Mutating a nanobody against an ArsR family regulator

The target was an ArsR family transcriptional regulator from Balneolales.

Target sequence: MAITKAKLFDTSRKRSAELMKALGHPARIAIIELLAERNTCICGDITEELPLAQSTVSQHLKALKNAGIIKGEVDGVRTCYCLNSDGIVELNDLLTPLVKNLKTATQEQCC

Starting nanobody, numbered sequentially along the chain: QVKLQESGGGLVQPGGSLRLSCASSVPLRTILEIGWYRQAPGKQRELVAGIVIGGETTYADSVKGRFTISRDDAKNTVFLQMNSLTTEDTAVYYCNALYLDGGFIIGYWGQGTQVTVSS

In silico complex, binder last:
């Protein structure tokens, strides 16, 4: 089935909103900043680290994965989360033009 | 490696207050989550309060409204303010830090501090 231009724009807005919603938490921003700063993945074994199984950080990692900002791979009982290059490219492609257009459309005076 | 040192425990009467401290050997901004846990004799260690990277806090139902977790990044220290204490709060209190160490989340424990609520 062919997708119309109008439907493609609606899909892009929905995806942009999904990405913004996933990033709209201070903990998630802090996590991805740490991943970028350390240039590393985050790996955990919830069977060896009971505090990890009970943690809020695990919930945030899952939210970022579900949005595609990070990717998860299971290695036995261990799960590793890494920044997802496809997800970061998508984030850039959707949000950079939006921010650019908003910057050019600002008004000095509303009246 | 992360080293954690708890302090501030002691003997207190019911209705009293204590403030526990957990000093970290690393900057708090580099720790994914810090939790206060407690273990009463004959019971499992349980989460009391947590603070995640970015500042969000959580509390066990049994301590909501009485305990407050907070952090001082300049002092690399996490605090647990405990008010309206009852004998049910008697336990050894431990802090735990979930730290990203070489790409792996490792939990580091302090040695614990005793809190005793008794007449």
């Amino acid at each position: 089935m062919a997708i119309t231009k109008a439907k493609l724009f609606d899909t892009s807005r929905k995806r942009s909103a999904e990405l913004m919603k996933a990033l709209g938490h201070p903990a998630r921003i802090a996590i991805i900043e740490l991943l970028a700063e350390r240039n590393t993945c985050i790996c955990g074994d919830i069977t060896e680290e009971l505090p990890l199984a009970q943690s809020t950080v695990s919930q945030h990692l899952k939210a970022l994965k579900n949005a595609g900002i990070i990717k998860g791979e299971v290695d036995g009982v261990r799960t590793c989360y890494c920044l997802n290059s496809d997800g970061i490219v998508e984030l850039n492609d959707l949000l950079t033009p939006l921010v650019k257009n908003l910057k050019t459309a600002t008004q000095e005076q509303c009246c | 490696q992360v080293k954690l040192q708890e302090s501030g425990g002691g003997l207190v009467q019911p209705g009293g207050s204590l403030r526990l401290s957990c000093a970290s050997s690393v900057p708090l901004r580099t720790i994914l989550e810090i939790g206060w846990y407690r273990q009463a004799p004959g019971k499992q260690r349980e989460l009391v309060a947590g603070i995640v990277i970015g500042g969000e806090t959580t509390y066990a139902d049994s301590v909501k409204g009485r305990f407050t977790i907070s952090r001082d990044d300049a002092k690399n220290t996490v605090f647990l303010q405990m008010n309206s204490l009852t004998t049910e709060d008697t336990a050894v209190y431990y802090c735990n830090a979930l730290y990203l160490d070489g790409g792996f989340i490792i939990g580091y424990w302090g040695q614990g501090t005793q809190v005793t609520v008794s007449s």

All structures and binding outcomes here were predicted by modelling the two proteins together, and none was measured.

The first mutant combined Arg29Thr, Leu100Arg and Gly103Ala. In the starting parent, Arg29 formed a salt bridge with target Glu37, Leu100 touched target Ile42 and Arg38, and Gly103 shared a backbone hydrogen bond with target Cys43. With these mutations, predicted affinity fell sharply. The mutant could not be placed reliably on the target, leaving the cause open, and the parent was kept.

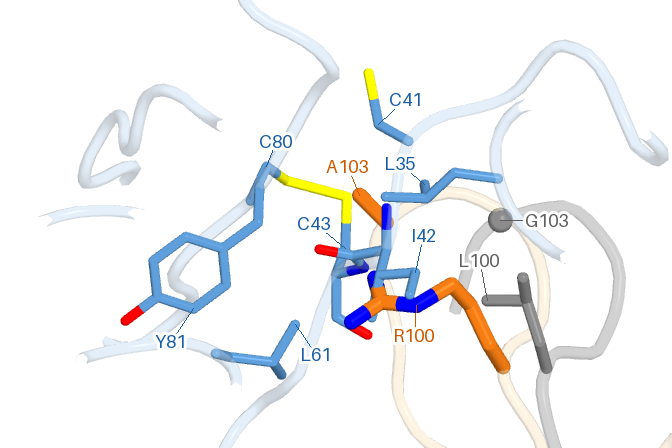
Leu100Arg and Gly103Ala on the parent's pose, with old side chains gray, new ones orange and target residues, including Ile42 and Cys43, blue. Throughout, dashed lines are the polar contacts of just the one model drawn; only those that persist from model to model count as bonds in the text.

Ile53Tyr and Asn96Ser changed a CDR2 residue resting on target Ala30 and a CDR3 residue resting on target Pro51. In the model, the pair appeared to boost binding, and this mutant became the parent. Tyr53 reached target Leu34 as well as Ala30, while Ser96 only grazed Pro51 and the binder's Arg29 lost its salt bridge. The larger ring may have covered the nonpolar helix surface better, although neither mutation was tested alone.

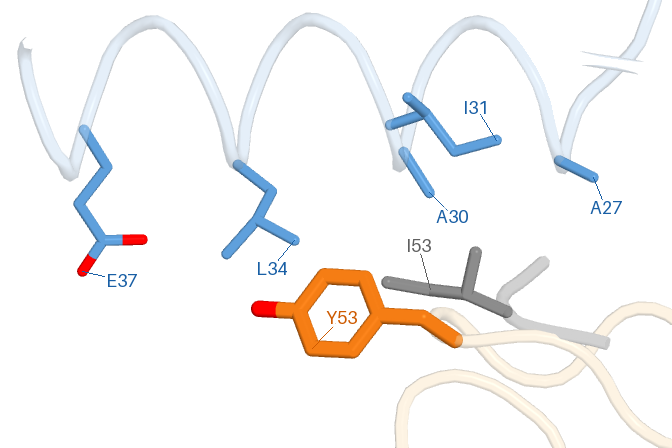
Ile53Tyr beside target Ala30, Ile31 and Leu34.

Thr58Asn and Ile105Val came next. Thr58 had skimmed target Thr56, and Ile105 lay against target Ile42, Cys43 and Leu52. The mutant was predicted to preserve affinity and was not adopted. Asn58 hydrogen-bonded to Thr56, while the shorter Val105 lost Ile42, so a gain and a loss may have cancelled.

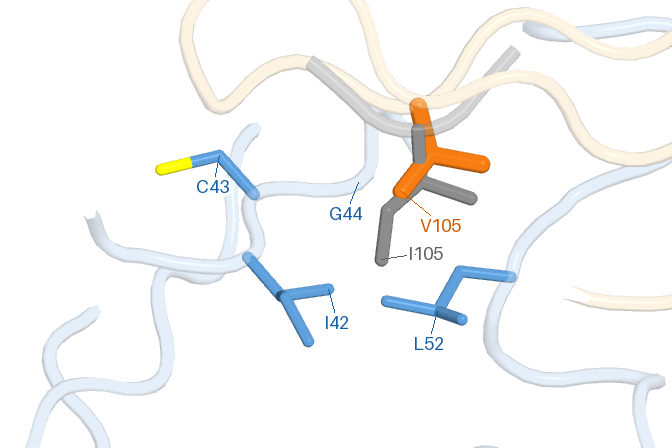
Ile105Val with target Ile42, Cys43, Gly44 and Leu52.

Gly54Glu, Gly103Ala and Phe104Val altered a glycine near target Ala30, the glycine bonded to target Cys43, and a ring lying on target Cys43 and Arg78. By the model's reckoning, this was a much weaker binder than the parent. No dependable complex emerged. The added charge or the lost ring could have mattered, but the three effects were inseparable.

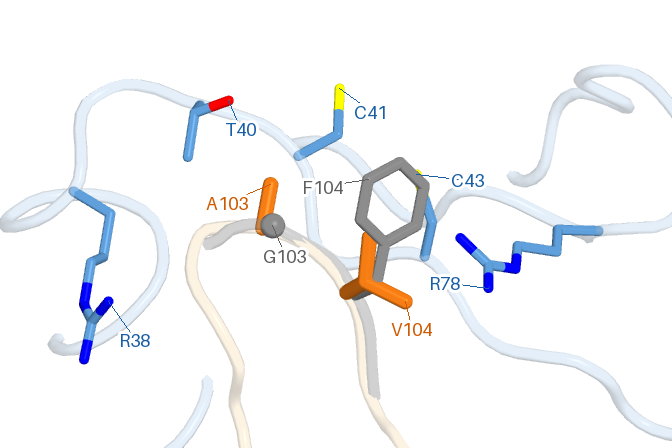
Gly103Ala and Phe104Val near target Cys41, Cys43 and Arg78.

Phe104Met alone replaced that CDR3 ring with a flexible side chain. The computed verdict was neutral, and the parent stayed. Methionine kept the contacts with target Cys43 and Arg78, suggesting that a sizeable nonpolar group served here without being aromatic.

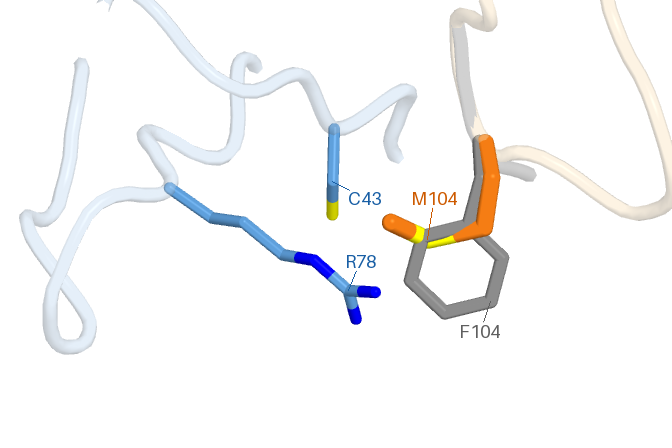
Phe104Met beside target Cys43 and Arg78.

Tyr53Glu, Gly54Ser and Gly103Ser put polar groups where the tyrosine covered target Ala30 and Leu34 and the glycines met Ala30 and Cys43, respectively. Modelled affinity dropped steeply. Ser103 added a hydrogen bond to the backbone of target Cys41, but Glu53 and Ser54 made no lasting contact. Losing the tyrosine's nonpolar packing plausibly contributed.

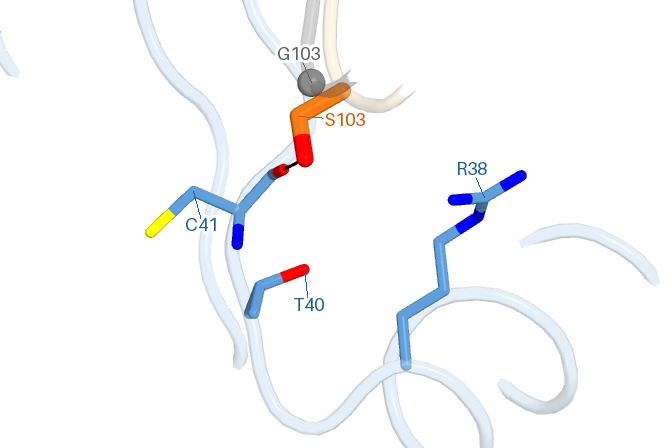
Gly103Ser near target Arg38, Thr40 and Cys41.

Leu32Phe enlarged a CDR1 side chain that sat against target Val57. In the prediction, it appeared to compromise binding severely. The nanobody found no convincing position, perhaps because the rigid ring did not fit the space that leucine had occupied.

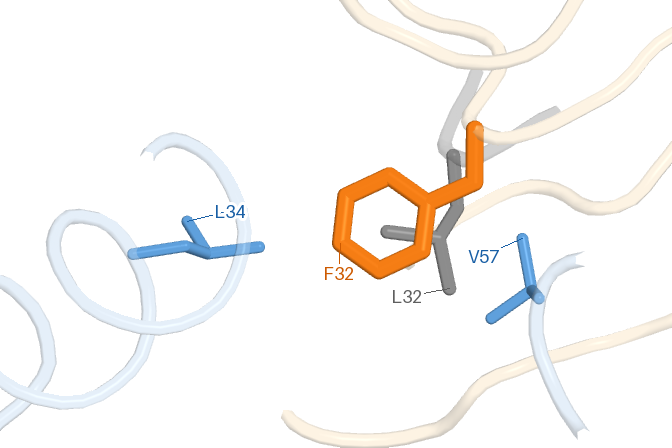
Leu32Phe with target Leu34 and Val57.

Glu33Phe was combined with Thr58Lys and Gly103Val. Glu33 had hydrogen-bonded to the backbone of target Thr56 and Val57, Thr58 lay near Thr56, and Gly103 paired with target Cys43. The mutant was predicted to lower affinity greatly, and its placement was uncertain. Phenylalanine cannot replace a carboxylate's hydrogen bonds, a likely cost, though the other mutations may also have hurt.

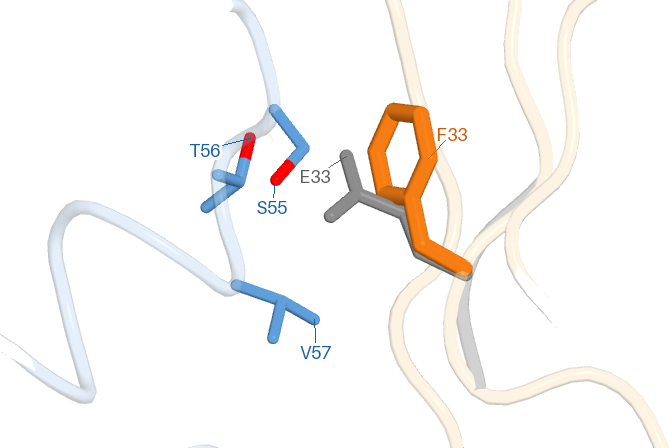
Glu33Phe, laid onto the parent's pose, with target Ser55, Thr56 and Val57.

Gly103Ala was then made alone, adding a methyl group where CDR3 met the backbone of target Cys43. The model judged it a stronger binder, and it became the parent. The backbone bond persisted, and no new contact explained the gain. Alanine may have steadied the loop by restricting its backbone. The earlier losses in mutants containing it therefore probably arose from the accompanying mutations.

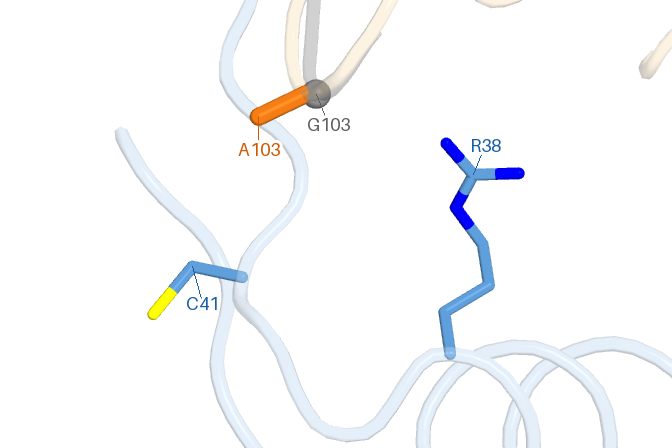
Gly103Ala near target Arg38 and Cys41.

Thr58Asn and Ile105Val returned, now with Leu28Val. Leu28 had no stable target contact, Thr58 touched target Thr56, and Ile105 spanned target Ile42, Cys43, Gly44 and Leu52. The computed verdict was favorable, and all three were carried forward. Asn58 again hydrogen-bonded to Thr56, and Val105 kept Cys43 and Leu52 while binder Leu32 picked up Ile42. Since the pair had been neutral before, the gain may have depended on Leu28Val or on the presence of Ala103.

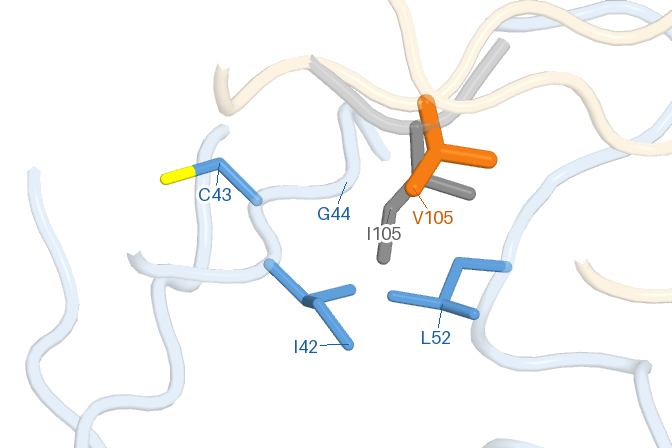
Ile105Val among target Ile42, Cys43, Gly44 and Leu52.

Gly107Trp placed the largest side chain at a CDR3 position that had only brushed target Glu48 and Leu50. With this change, expected affinity fell far below the parent's. No trustworthy arrangement was found. There may have been no room for the indole, or the loop may have needed glycine's flexibility.

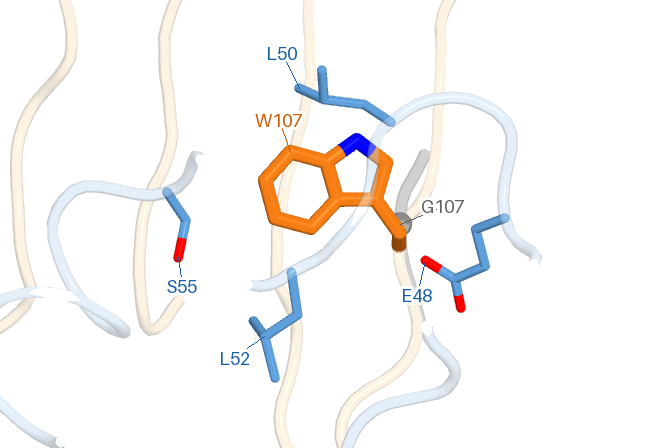
Gly107Trp with target Glu48, Leu50, Leu52 and Ser55.

Thr30Trp, Leu98Ile and Tyr108Ala followed. Leu98 nestled against target Leu50 and Leu52, whereas Thr30 and Tyr108 scarcely reached target Arg38 and Leu50, respectively. In the model, the combination appeared to impair binding badly, and the complex was unresolved. Moving the side-chain branch at position 98 could have disturbed close packing, but so could either large change in size.

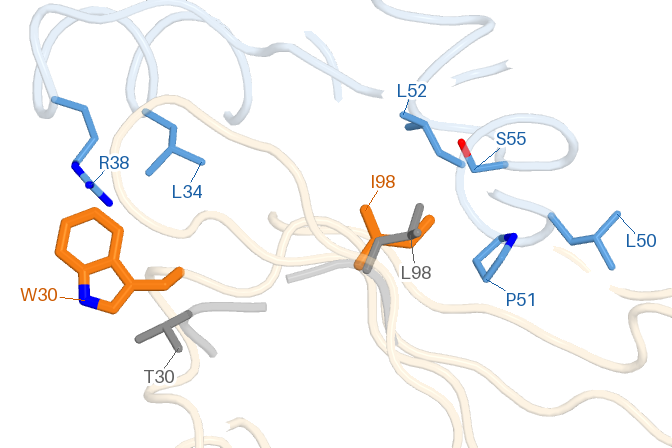
Leu98Ile and Thr30Trp with target Leu34, Arg38, Leu50 and Leu52.

Tyr53Arg and Leu100Val changed two residues that shared target Leu34, with Tyr53 also touching target Ala30 and Leu100 target Ile42. The mutant was predicted to lose much affinity and had no well-defined binding position. Adding a charge and shortening a leucine might each have left this nonpolar patch poorly matched.

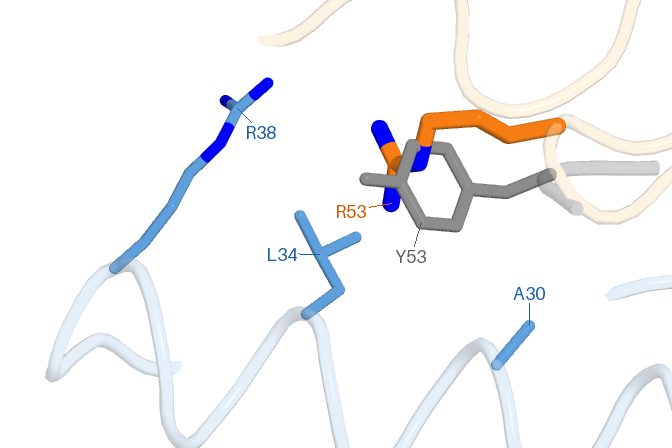
Tyr53Arg, overlaid on the parent's pose, near target Ala30, Leu34 and Arg38.

Leu32Ile, Val52Tyr and Ala97Pro were made together. Leu32 contacted target Ile42 and Val57, Val52 contacted target Thr56 and Val57, and Ala97 grazed target Leu50. The model rated this a far weaker binder and could not seat it reliably. Crowding around Val57 and backbone distortion by proline were both possible causes.

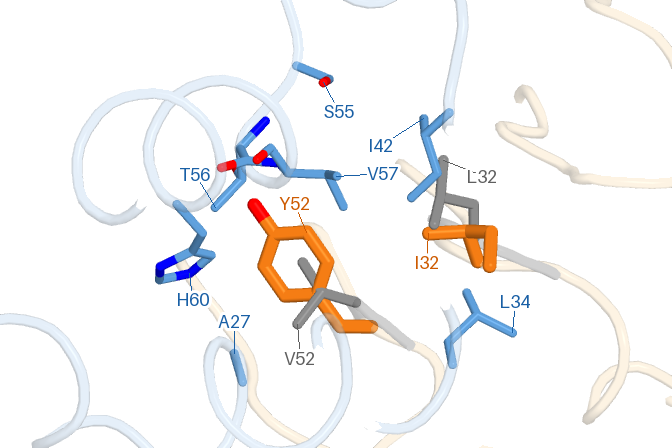
Val52Tyr and Leu32Ile on the parent's pose, with target Ile42, Thr56, Val57 and His60.

Ala97Gly and Gly102Pro altered two CDR3 residues at the fringe of the interface, the first near target Leu50 and the second near target Thr40 and Cys41. The predicted verdict was strongly unfavorable. Both new residues kept those marginal contacts, which thus offered no explanation. Loosening the backbone at one point and constraining it at another may have disfavored the loop's bound shape.

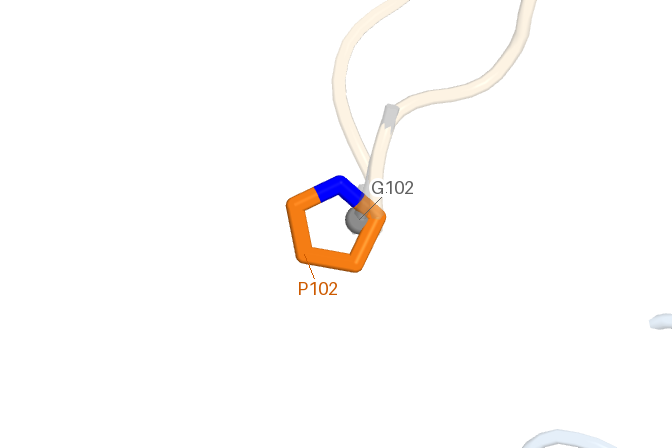
Gly102Pro, with no target residue close enough to be drawn.

Tyr53Lys alone exchanged the ring on target Ala30 and Leu34 for a flexible, positively charged chain. Computed affinity plunged, and no clear binding geometry remained. This isolated the importance of position 53 and, consistent with the glutamate and arginine mutants, suggested that charge suited this surface poorly.

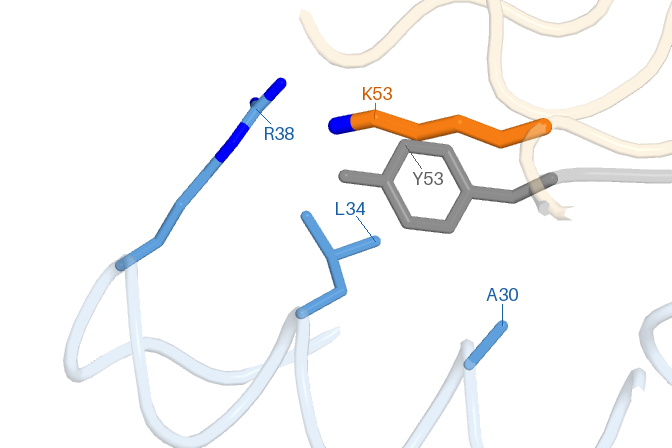
Tyr53Lys, superimposed on the parent's pose, near target Ala30, Leu34 and Arg38.

Ala103Asp put a carboxylate on the residue paired with the backbone of target Cys43. According to the prediction, it appeared to weaken binding. Asp103 kept the hydrogen bond and even added packing against Cys43, so lost contacts were not the explanation. Partly shielding a charge from water may have cost more than the packing returned.

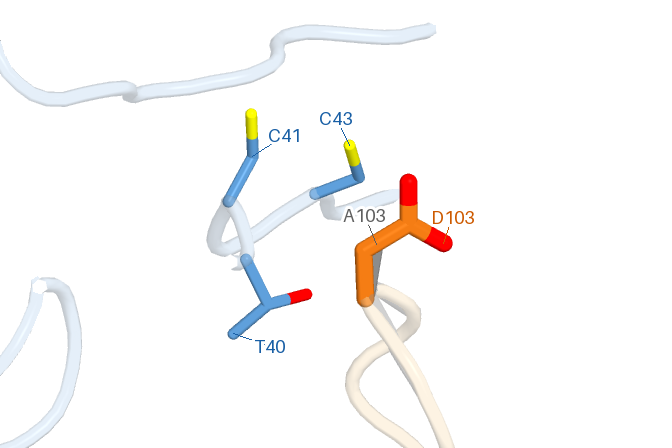
Ala103Asp beside target Thr40, Cys41 and Cys43.

Thr30Leu and Tyr53Thr changed a residue just reaching target Arg38 and the ring covering target Ala30 and Leu34. The mutant was predicted to lower affinity. Leu30 now leaned on Arg38, and binder Arg29 regained its salt bridge to target Glu37, but Thr53 reached only Ala30. Losing its contact with Leu34, along with some packing by binder Glu56, may have outweighed the gains.

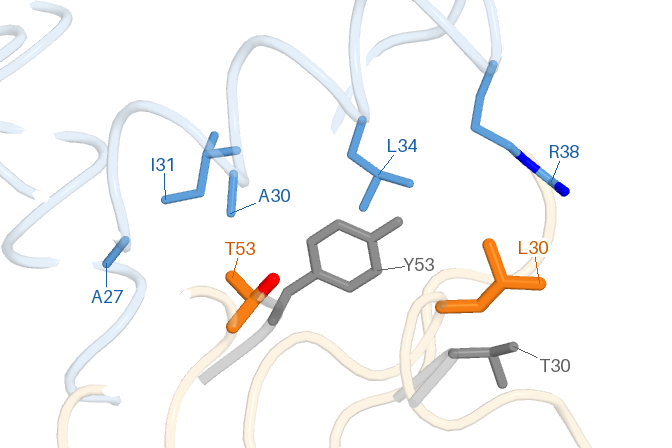
Tyr53Thr and Thr30Leu with target Ala30, Leu34 and Arg38.

Leu32Tyr, Glu33Phe and Tyr108Phe replaced the leucine on target Ile42 and Val57, the glutamate bonded to target Thr56 and Val57, and a tyrosine skimming target Leu50. By the model's reckoning, the mutant bound far more weakly than the parent, with no settled placement. Rings at positions 32 and 33 were the likeliest causes, echoing the earlier aromatic mutants there.

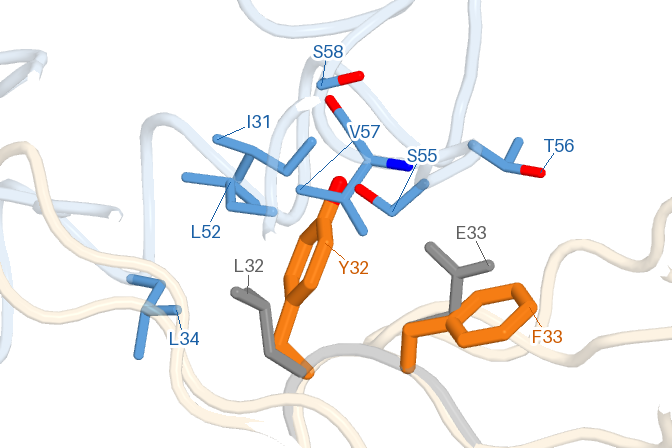
Leu32Tyr and Glu33Phe on the parent's pose, with target Leu34, Ser55, Thr56 and Val57.

The best design carried Leu28Val, Ile53Tyr, Thr58Asn, Asn96Ser, Gly103Ala and Ile105Val. It was predicted to bind far better than the starting nanobody, and its interface was modelled with confidence.

Final sequence: QVKLQESGGGLVQPGGSLRLSCASSVPVRTILEIGWYRQAPGKQRELVAGIVYGGETNYADSVKGRFTISRDDAKNTVFLQMNSLTTEDTAVYYCSALYLDGAFVIGYWGQGTQVTVSS

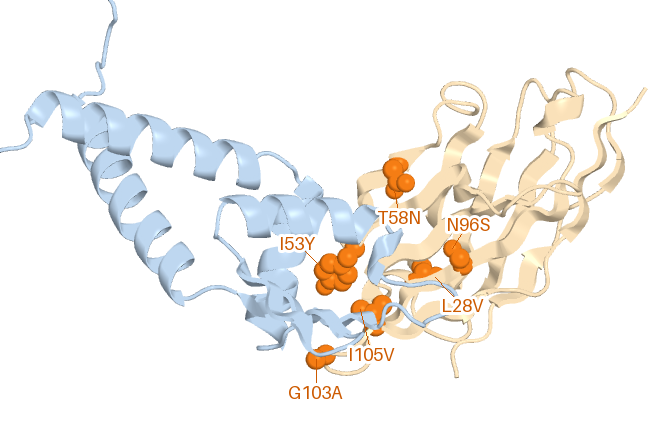
The whole final complex, with the target pale blue, the binder pale orange and side chains that differ from the start as orange spheres.

Against this target, the predictions favored closely fitted nonpolar side chains supported by a few hydrogen bonds. Binder Tyr53 covered target Ala30 and Leu34, while the aliphatic Leu32, Val52, Leu98 and Leu100 together met target Leu34, Ile42, Leu50, Leu52 and Val57. In CDR3, positions 103 and 105 hydrogen-bonded through their backbones to the target strand at Cys43. Alanine was preferred at 103, phenylalanine or methionine served at 104, and valine or isoleucine fitted at 105. The polar anchors were binder Glu33, bonded to the backbone of target Thr56 and Val57, and binder Asn58, bonded to Thr56, although neither was tested alone.

The predictions argued most directly against lysine at binder position 53, aspartate at 103, and bulky rings at 32 or 107. Combined mutations also cautioned against other charged or small residues at 53, replacing Glu33 with a ring, and introducing proline into CDR3. Extra contacts did not by themselves raise predicted affinity, and the favored designs kept both the nonpolar cover and the backbone hydrogen bonds to target Cys43, Thr56 and Val57.